The target is a response regulator receiver domain-containing protein from Hyphomicrobiales.

Target sequence: MPAICAGEKAAPLRDCQILLVEDEALVAMDLAYELEKAGAEVTFASTLAEALAIANSNDPPHSAAVLDINLRGEEVYPAAERLAATGVPFLFCTGHGKLEDVAPRFPDAPVLNKPIIGRQLVCALAALLP

Starting nanobody, numbered sequentially along the chain: QVKLQESGGGLVQPGESLTLSCAVSVRSDRTYPVGWYRQAPGKQREMVASITHGGGTNYLDSVKGRFTVSRDNTKNTVKLQMNSLKPEDTAIYYCNALVDYDGLHVPYWGQGTQVTVSS

Predicted structure:
């Protein structure tokens, strides 16, 4: 793990706007709590349509995004393509078997296997920020 | 400390061949699929070839049949054999690999190697 993840005492995501794309509400709330504890403000999307609407909005203010690959049987990739086109960094969260599909498509994005550990998520997002 | 180092680029004539190599400083069981990417001046970076840990390959349509990616897990290297090179293959070629940290896969890039195919 990067050094920032060990003994984290600061607010590594302070003043960051994070788009969190997750279709399971309890998981989304658990992850948002960890992100907010690290200093972030969180915008939620629970469907591909919501994620696309946010990614397509004029000049989105988000610092980074957390993208669950499967959203009730739909893949998040169209939203990821739009975020990449507008320069918003992101990482993926995925279940079993998706790493070999996503990695060649989005070679700059970290991929975090489920189940998500909040400290790993915060660390990976902090590493994406300038 | 993860390090990717490309080698094997150079200046060649159309129709000639080059072999690129990517040396990865971590064990192959911690590196996920290695990909070769290229970027020509004024163009977006594009995937050229990738190879999974299990040996599955994928290629850009314009290089299929001319380029072959292979992996030697014992030497932690990935090679790109480029045959029948064309001026349109001129680019900086980069290797990319993901390193696993207990379920967090982090991407790393090499510095790139220039391939120039002159007329």
């Amino acid at each position: 793990m990067p050094a920032i993840c060990a003994g984290e005492k600061a607010a590594p995501l302070r003043d960051c706007q994070i788009l969190l794309v997750e279709d399971e509400a309890l998981v989304a709330m658990d992850l948002a709590y960890e992100l907010e504890k690290a200093g972030a403000e969180v915008t939620f999307a629970s469907t591909l349509a919501e994620a696309l609407a946010i990614a397509n909005s004029n000049d989105p203010p988000h610092s980074a995004a957390v993208l669950d690959i499967n959203l009730r049987g739909e893949e998040v990739y169209p939203a990821a393509e739009r975020l990449a086109a507008t320069g918003v960094p992101f990482l993926f969260c995925t279940g079993h078997g998706k790493l070999e599909d996503v990695a060649p498509r989005f070679p700059d994005a970290p991929v975090l296997n489920k189940p998500i550990i909040g400290r790993q998520l915060v660390c990976a997002l902090a590493a994406l920020l300038p | 400390q993860v390090k990717l180092q490309e080698s094997g680029g150079g200046l060649v004539q159309p129709g000639e061949s080059l072999t690129l190599s990517c040396a990865v400083s971590v064990r192959s069981d911690r590196t996920y699929p290695v990909g070769w990417y290229r970027q020509a001046p004024g163009k977006q970076r594009e995937m050229v070839a990738s190879i999974t840990h299990g040996g599955g390959t994928n290629y850009l349509d314009s290089v299929k049949g001319r380029f072959t990616v292979s992996r030697d897990n014992t030497k932690n290297t990935v090679k790109l054999q480029m045959n029948s090179l064309k001026p349109e293959d001129t680019a900086i070629y980069y290797c990319n690999a993901l390193v696993d940290y207990d379920g967090l896969h982090v991407p790393y890039w090499g510095q790139g190697t220039q391939v120039t195919v002159s007329s």

All structures and binding effects here are inferred by computation, not observed.

The first step combines Y32W, S50M, L104W and H105D. The binder's Tyr32 rests on target Leu99 and Glu100, and its Ser50 grazes target Pro104. In CDR3, Leu104 meets target Leu112 and Ala124, while His105 lies against target Leu99 and Val111, pairing backbones with the latter. Computed binding goes down sharply. No reliable pose emerges to show why, and the starting design remains the parent.

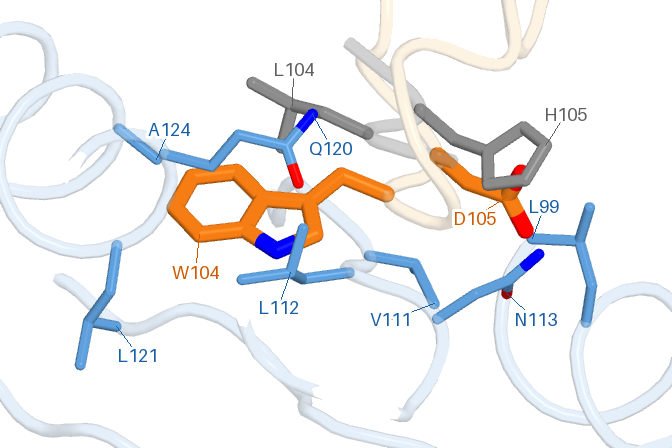
L104W and H105D are overlaid on the parent's pose near target Leu99, Val111 and Leu112, with old side chains gray, new ones orange and target residues blue. Only one of the repeated predictions is pictured each time, with dashes for its possible hydrogen bonds; the text goes by what most predictions agree on, which may be fewer bonds.

Next, Y32R replaces the ring on target Leu99 and Glu100, and N96S shortens a side chain that hydrogen-bonds to the backbone of target Pro107. The variant is far less likely to bind, by the model. It cannot be placed with confidence, so contacts offer no explanation.

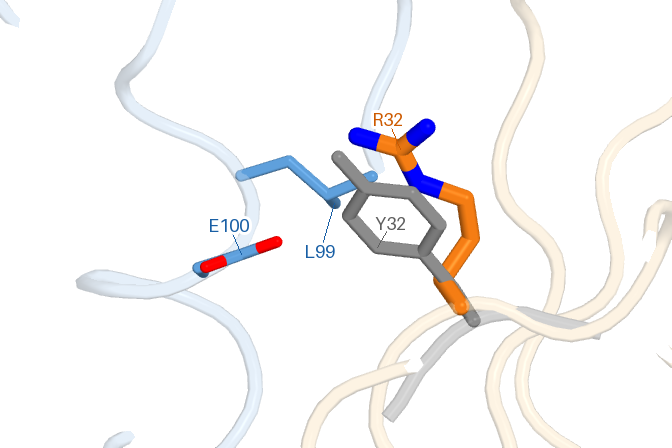
Y32R is overlaid on the parent's pose beside target Leu99 and Glu100.

P33Y changes a CDR1 proline with no lasting contact, and Y101F a CDR3 residue whose backbone bonds to target Gln120. The pair is predicted to stabilize the complex and is carried forward. Tyr33 covers target Ala103 and Pro104, and Phe101 keeps the backbone bond while meeting target Met1 and Pro2. Binder Tyr37 also gains a hydrogen bond to the backbone of target Ala103. Added nonpolar packing probably helps, though either replacement could be responsible.

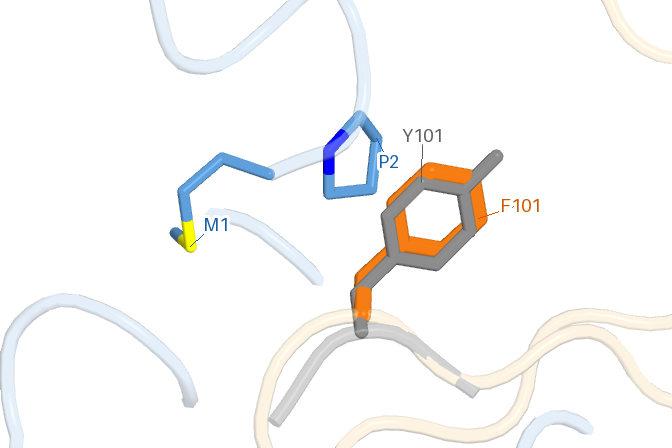
Y101F is shown with target Met1 and Pro2.

Y32Q, T52S, L98K and H105Y come together. In the parent, Tyr32 and Thr52 touch target Glu100, and the binder's Tyr32, Leu98 and His105 touch target Leu99. His105 also engages target Val111 and Asn113. Computed binding goes up, and this variant becomes the parent.

Lys98 runs along target Ala103 and Val111 and hydrogen-bonds to the target backbone at Phe106, Pro107 and Ala109. Tyr105 adds packing on target Asn113, Ser52 bonds to target Glu100, and Gln32 stays on target Leu99. Lysine plausibly fits because its hydrocarbon stem can pack while its charged tip satisfies backbone carbonyls, but its contribution is not isolated.

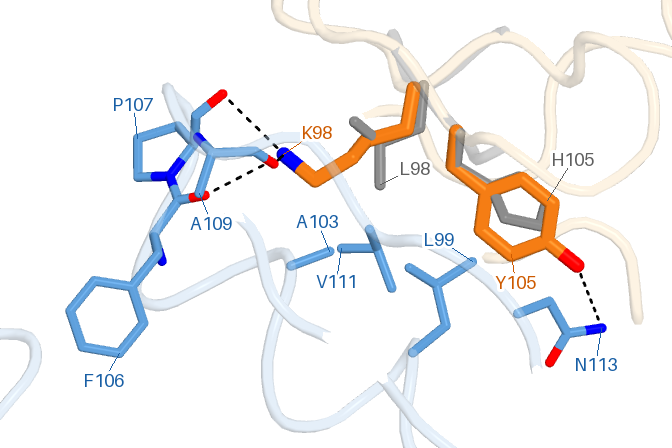
H105Y and L98K appear among target Ala103, Phe106, Pro107, Ala109, Val111 and Asn113.

The next step makes Y33I, F101V, Y105V and P107A. The old aromatic rings cover target residues including Pro104, Met1 and Val111, respectively, and binder Pro107 sits on target Asp108, Ala109 and Pro110. The set is predicted to destabilize the complex greatly. Val105 keeps the backbone pairing but loses target Asn113, and Ala107 reaches only target Asp108. Binder Tyr37 and Asn96 lose hydrogen bonds too, suggesting that smaller side chains loosen the wider interface.

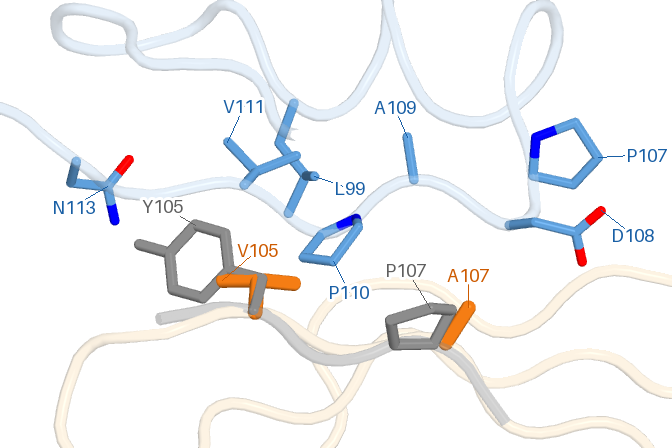
Y105V and P107A are drawn with target Leu99, Pro107 through Val111, and Asn113.

Y33F and K98R alter the ring on target Ala103 and Pro104 and the lysine bonded to the target's loop. With them come G103Y, where glycine pairs backbones with target Asn113, and Y108K, where tyrosine brushes target Met1. Computed binding goes down. Phe33 and Tyr103 preserve the old contacts and Lys108 finds no steady partner, while Arg98 loses target Val111 and the bond to target Pro107. Arginine's broader tip may fit the loop less well.

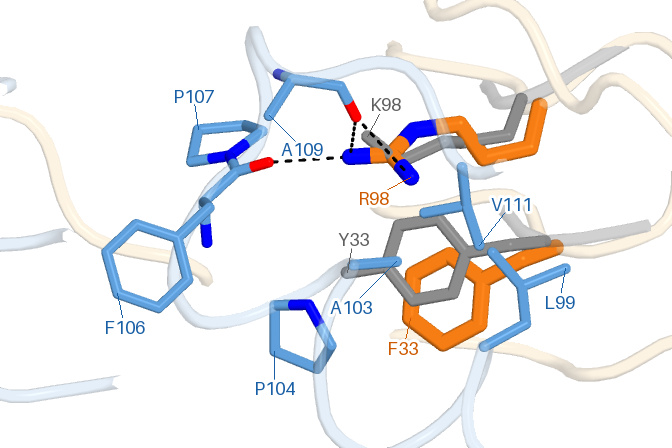
K98R and Y33F are shown near target Ala103, Pro104, Phe106, Pro107 and Ala109.

Y105T removes the ring lying on target Leu99, Val111 and Asn113, and P107Q replaces the proline on target Asp108 through Pro110. By the model, this design is much less likely to bind. Lost CDR3 packing is a possible cause, but there is no dependable pose to check.

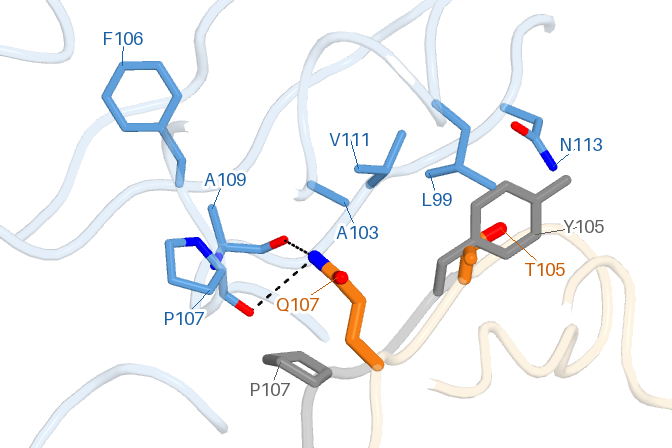
Y105T and P107Q appear with target Leu99, Ala109, Val111 and Asn113.

N96W and P107H put aromatic rings in place of the asparagine bonded to target Pro107 and the binder proline resting on the same loop. Computed binding falls steeply. The complex has no trustworthy arrangement, perhaps because these positions lack room for bulk.

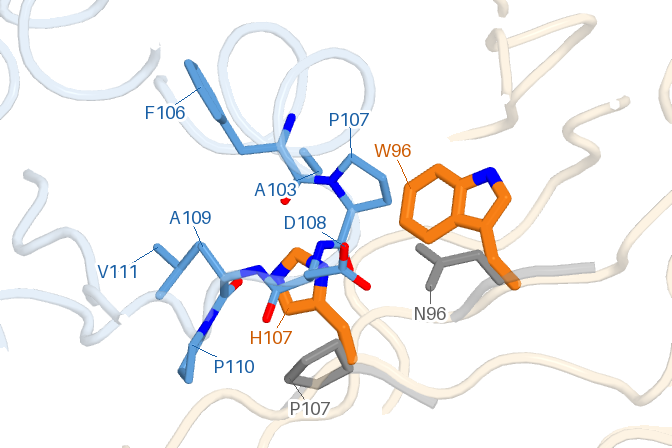
P107H and N96W are overlaid on the parent's pose along target Phe106 through Val111.

Another step joins Y33Q, K98F, Y105M and P107R, whose original residues cover much of the target from Leu99 to Asn113. It is predicted to destabilize the complex severely. With no credible pose and so many contact residues changed, the cause cannot be assigned.

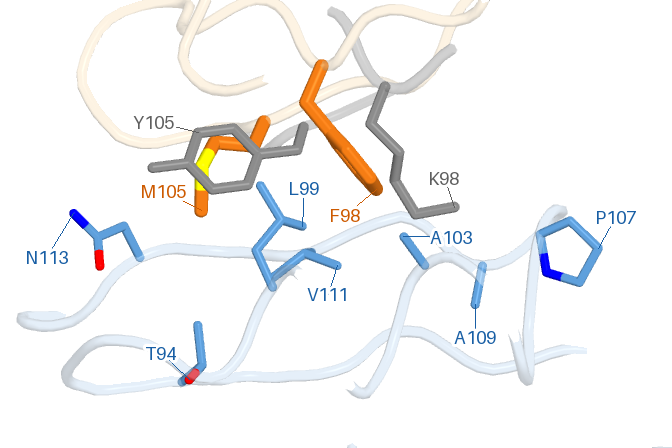
K98F and Y105M are drawn near target Leu99, Ala103, Val111 and Asn113.

Y33I replaces the ring on target Ala103 and Pro104, and S52R the CDR2 serine bonded to target Glu100. Computed binding is about level, so the parent stays. Ile33 packs against target Glu100 and Pro104, and Arg52 forms a salt bridge with that glutamate. The cost of shedding water may cancel the charge attraction, or the replacements may offset each other.

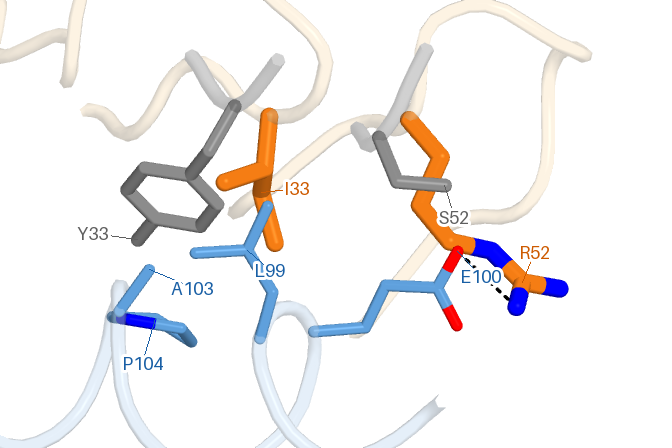
Y33I and S52R face target Leu99, Glu100, Ala103 and Pro104.

Y33A trims that same ring, and G56S alters a glycine skimming target Glu100. K98L and Y105H restore starting residues in place of the loop-bonded lysine and the tyrosine on target Asn113. The model finds binding far less likely. Ala33 and Ser56 hardly reach the target, and His105 bonds to target Asn113 without packing on it. Leu98 still packs, but its side chain cannot donate hydrogen bonds, which is probably part of the cost.

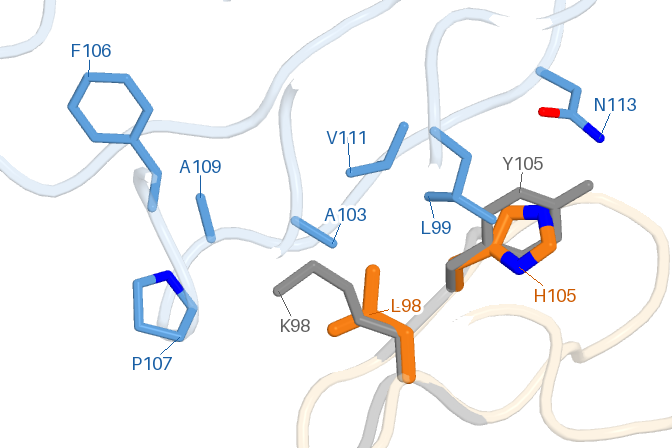
K98L and Y105H appear with target Phe106, Pro107, Ala109, Val111 and Asn113.

In the step making N58S, G103R, L104P and Y108F, the binder's Asn58 and Tyr108 have only glancing contacts. Its Gly103 pairs backbones with target Asn113, and its Leu104 nestles against target Leu112, Gln120 and Ala124. Computed binding goes down heavily. Arg103 gains target Pro115, Ile117 and Gln120, but the new proline retains only target Leu112, and binder Lys98 loses part of its hold. Proline may distort CDR3 enough to outweigh the added contacts.

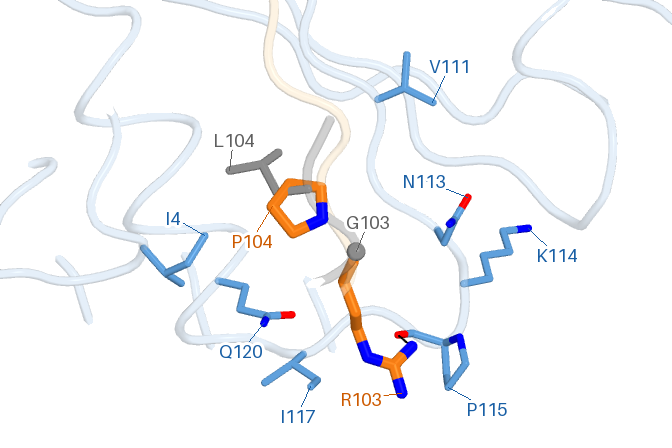
G103R and L104P are shown near target Asn113, Pro115, Ile117 and Gln120.

Q32Y changes the glutamine on target Leu99, and D100N a CDR3 aspartate without a steady partner. The modelled complex is about as stable, and neither is kept. Neither new residue holds a contact, and binder Tyr105 lets go of target Asn113, suggesting that this contact is dispensable here.

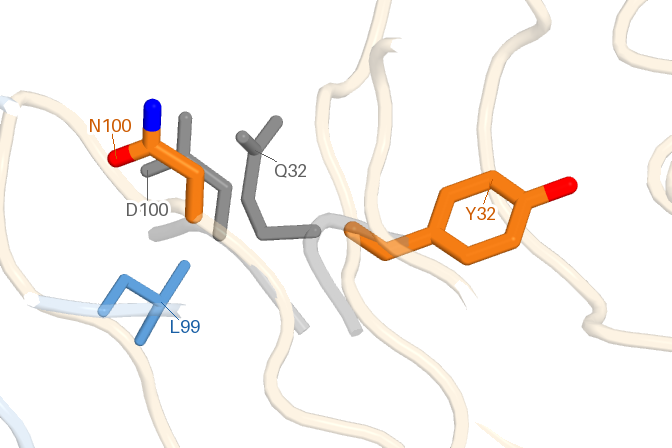
Q32Y and D100N are drawn with target Leu99.

S52T and V106I slightly enlarge the serine bonded to target Glu100 and a CDR3 valine with no persistent contact. Computed binding is essentially unchanged, and the parent stands. Thr52 loses the hydrogen bond, Ile106 reaches target Pro2, and binder Asn58 bonds to the backbone of target Glu100. These small changes may balance.

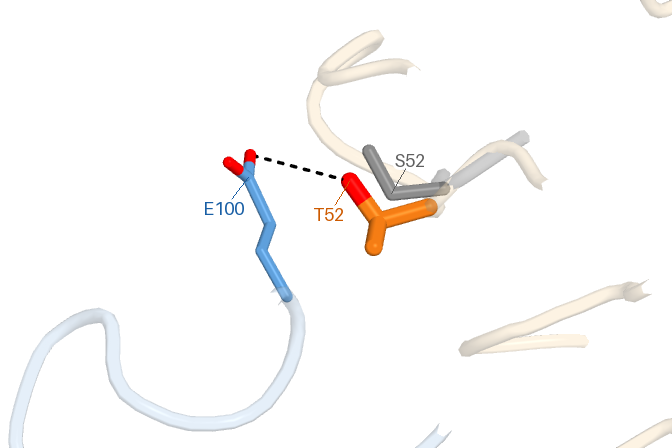
S52T sits beside target Glu100.

S52H replaces the same serine, while K98I replaces the lysine bonded to target Phe106, Pro107 and Ala109. The pair is predicted to destabilize the complex strongly. His52 merely packs against target Glu100, and Ile98 against target Leu99 and Ala103. Binder Tyr37 and Asn96 also lose hydrogen bonds. Since position 52 has tolerated other residues, the missing lysine is the likelier cause.

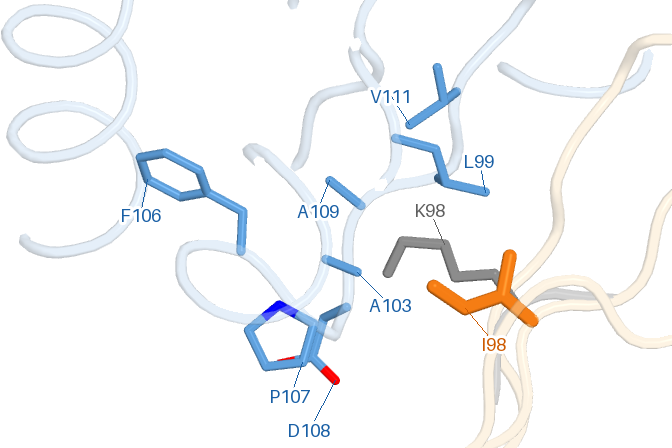
K98I is shown with target Leu99, Ala103, Phe106 through Ala109, and Val111.

S52Y puts a ring where serine bonds to target Glu100, and L104K a charge where leucine meets target Leu112, Gln120 and Ala124. The variant is less likely to bind, by the model. Tyr52 lies on target Leu99 and Glu100, Lys104 keeps only target Leu112, and binder Phe101 loses its contacts. The largely nonpolar patch probably suits leucine better.

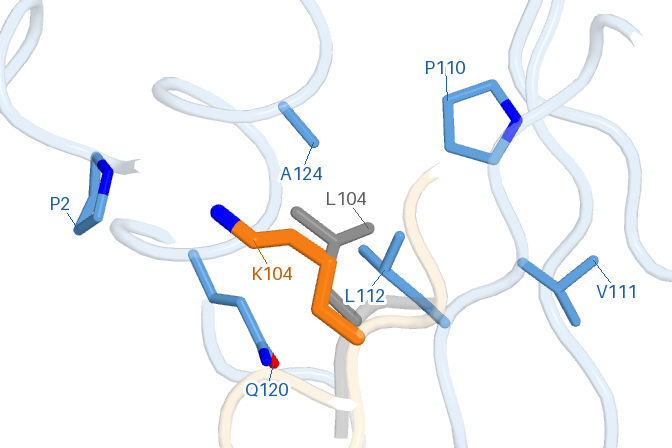
L104K appears near target Leu112, Gln120 and Ala124.

The best design carries Y32Q, P33Y, T52S, L98K, Y101F and H105Y. Its modelled interface is confident, and its computed binding is far above that of the start.

Final sequence: QVKLQESGGGLVQPGESLTLSCAVSVRSDRTQYVGWYRQAPGKQREMVASISHGGGTNYLDSVKGRFTVSRDNTKNTVKLQMNSLKPEDTAIYYCNAKVDFDGLYVPYWGQGTQVTVSS

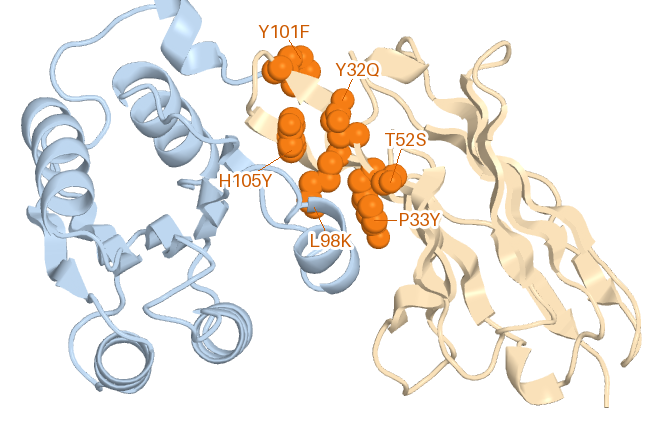
The final complex has the target in pale blue, the binder in pale orange and the side chains that differ from the start as orange spheres.

The predictions favor a binder that grips the target's Phe106 to Pro110 loop and pairs backbones with the following strand, although every preference is inferred from grouped replacements. In CDR3, they favor Asn96 and Lys98 as donors to the loop's backbone, compact Pro107 against that loop, nonpolar Leu104, and aromatic rings at 101 and 105. The binder's Tyr37, Arg45 and Trp109, never varied, support this grip around target Pro107 and Asp108.

Binder position 33 appears to want a sizeable side chain against target Pro104, while position 52 is more forgiving, with no evident gain from a salt bridge. The predictions argue against a purely hydrophobic residue at binder position 98, proline or lysine at 104, a smaller side chain at 105, and any of the tested replacements for the binder's Asn96 and Pro107.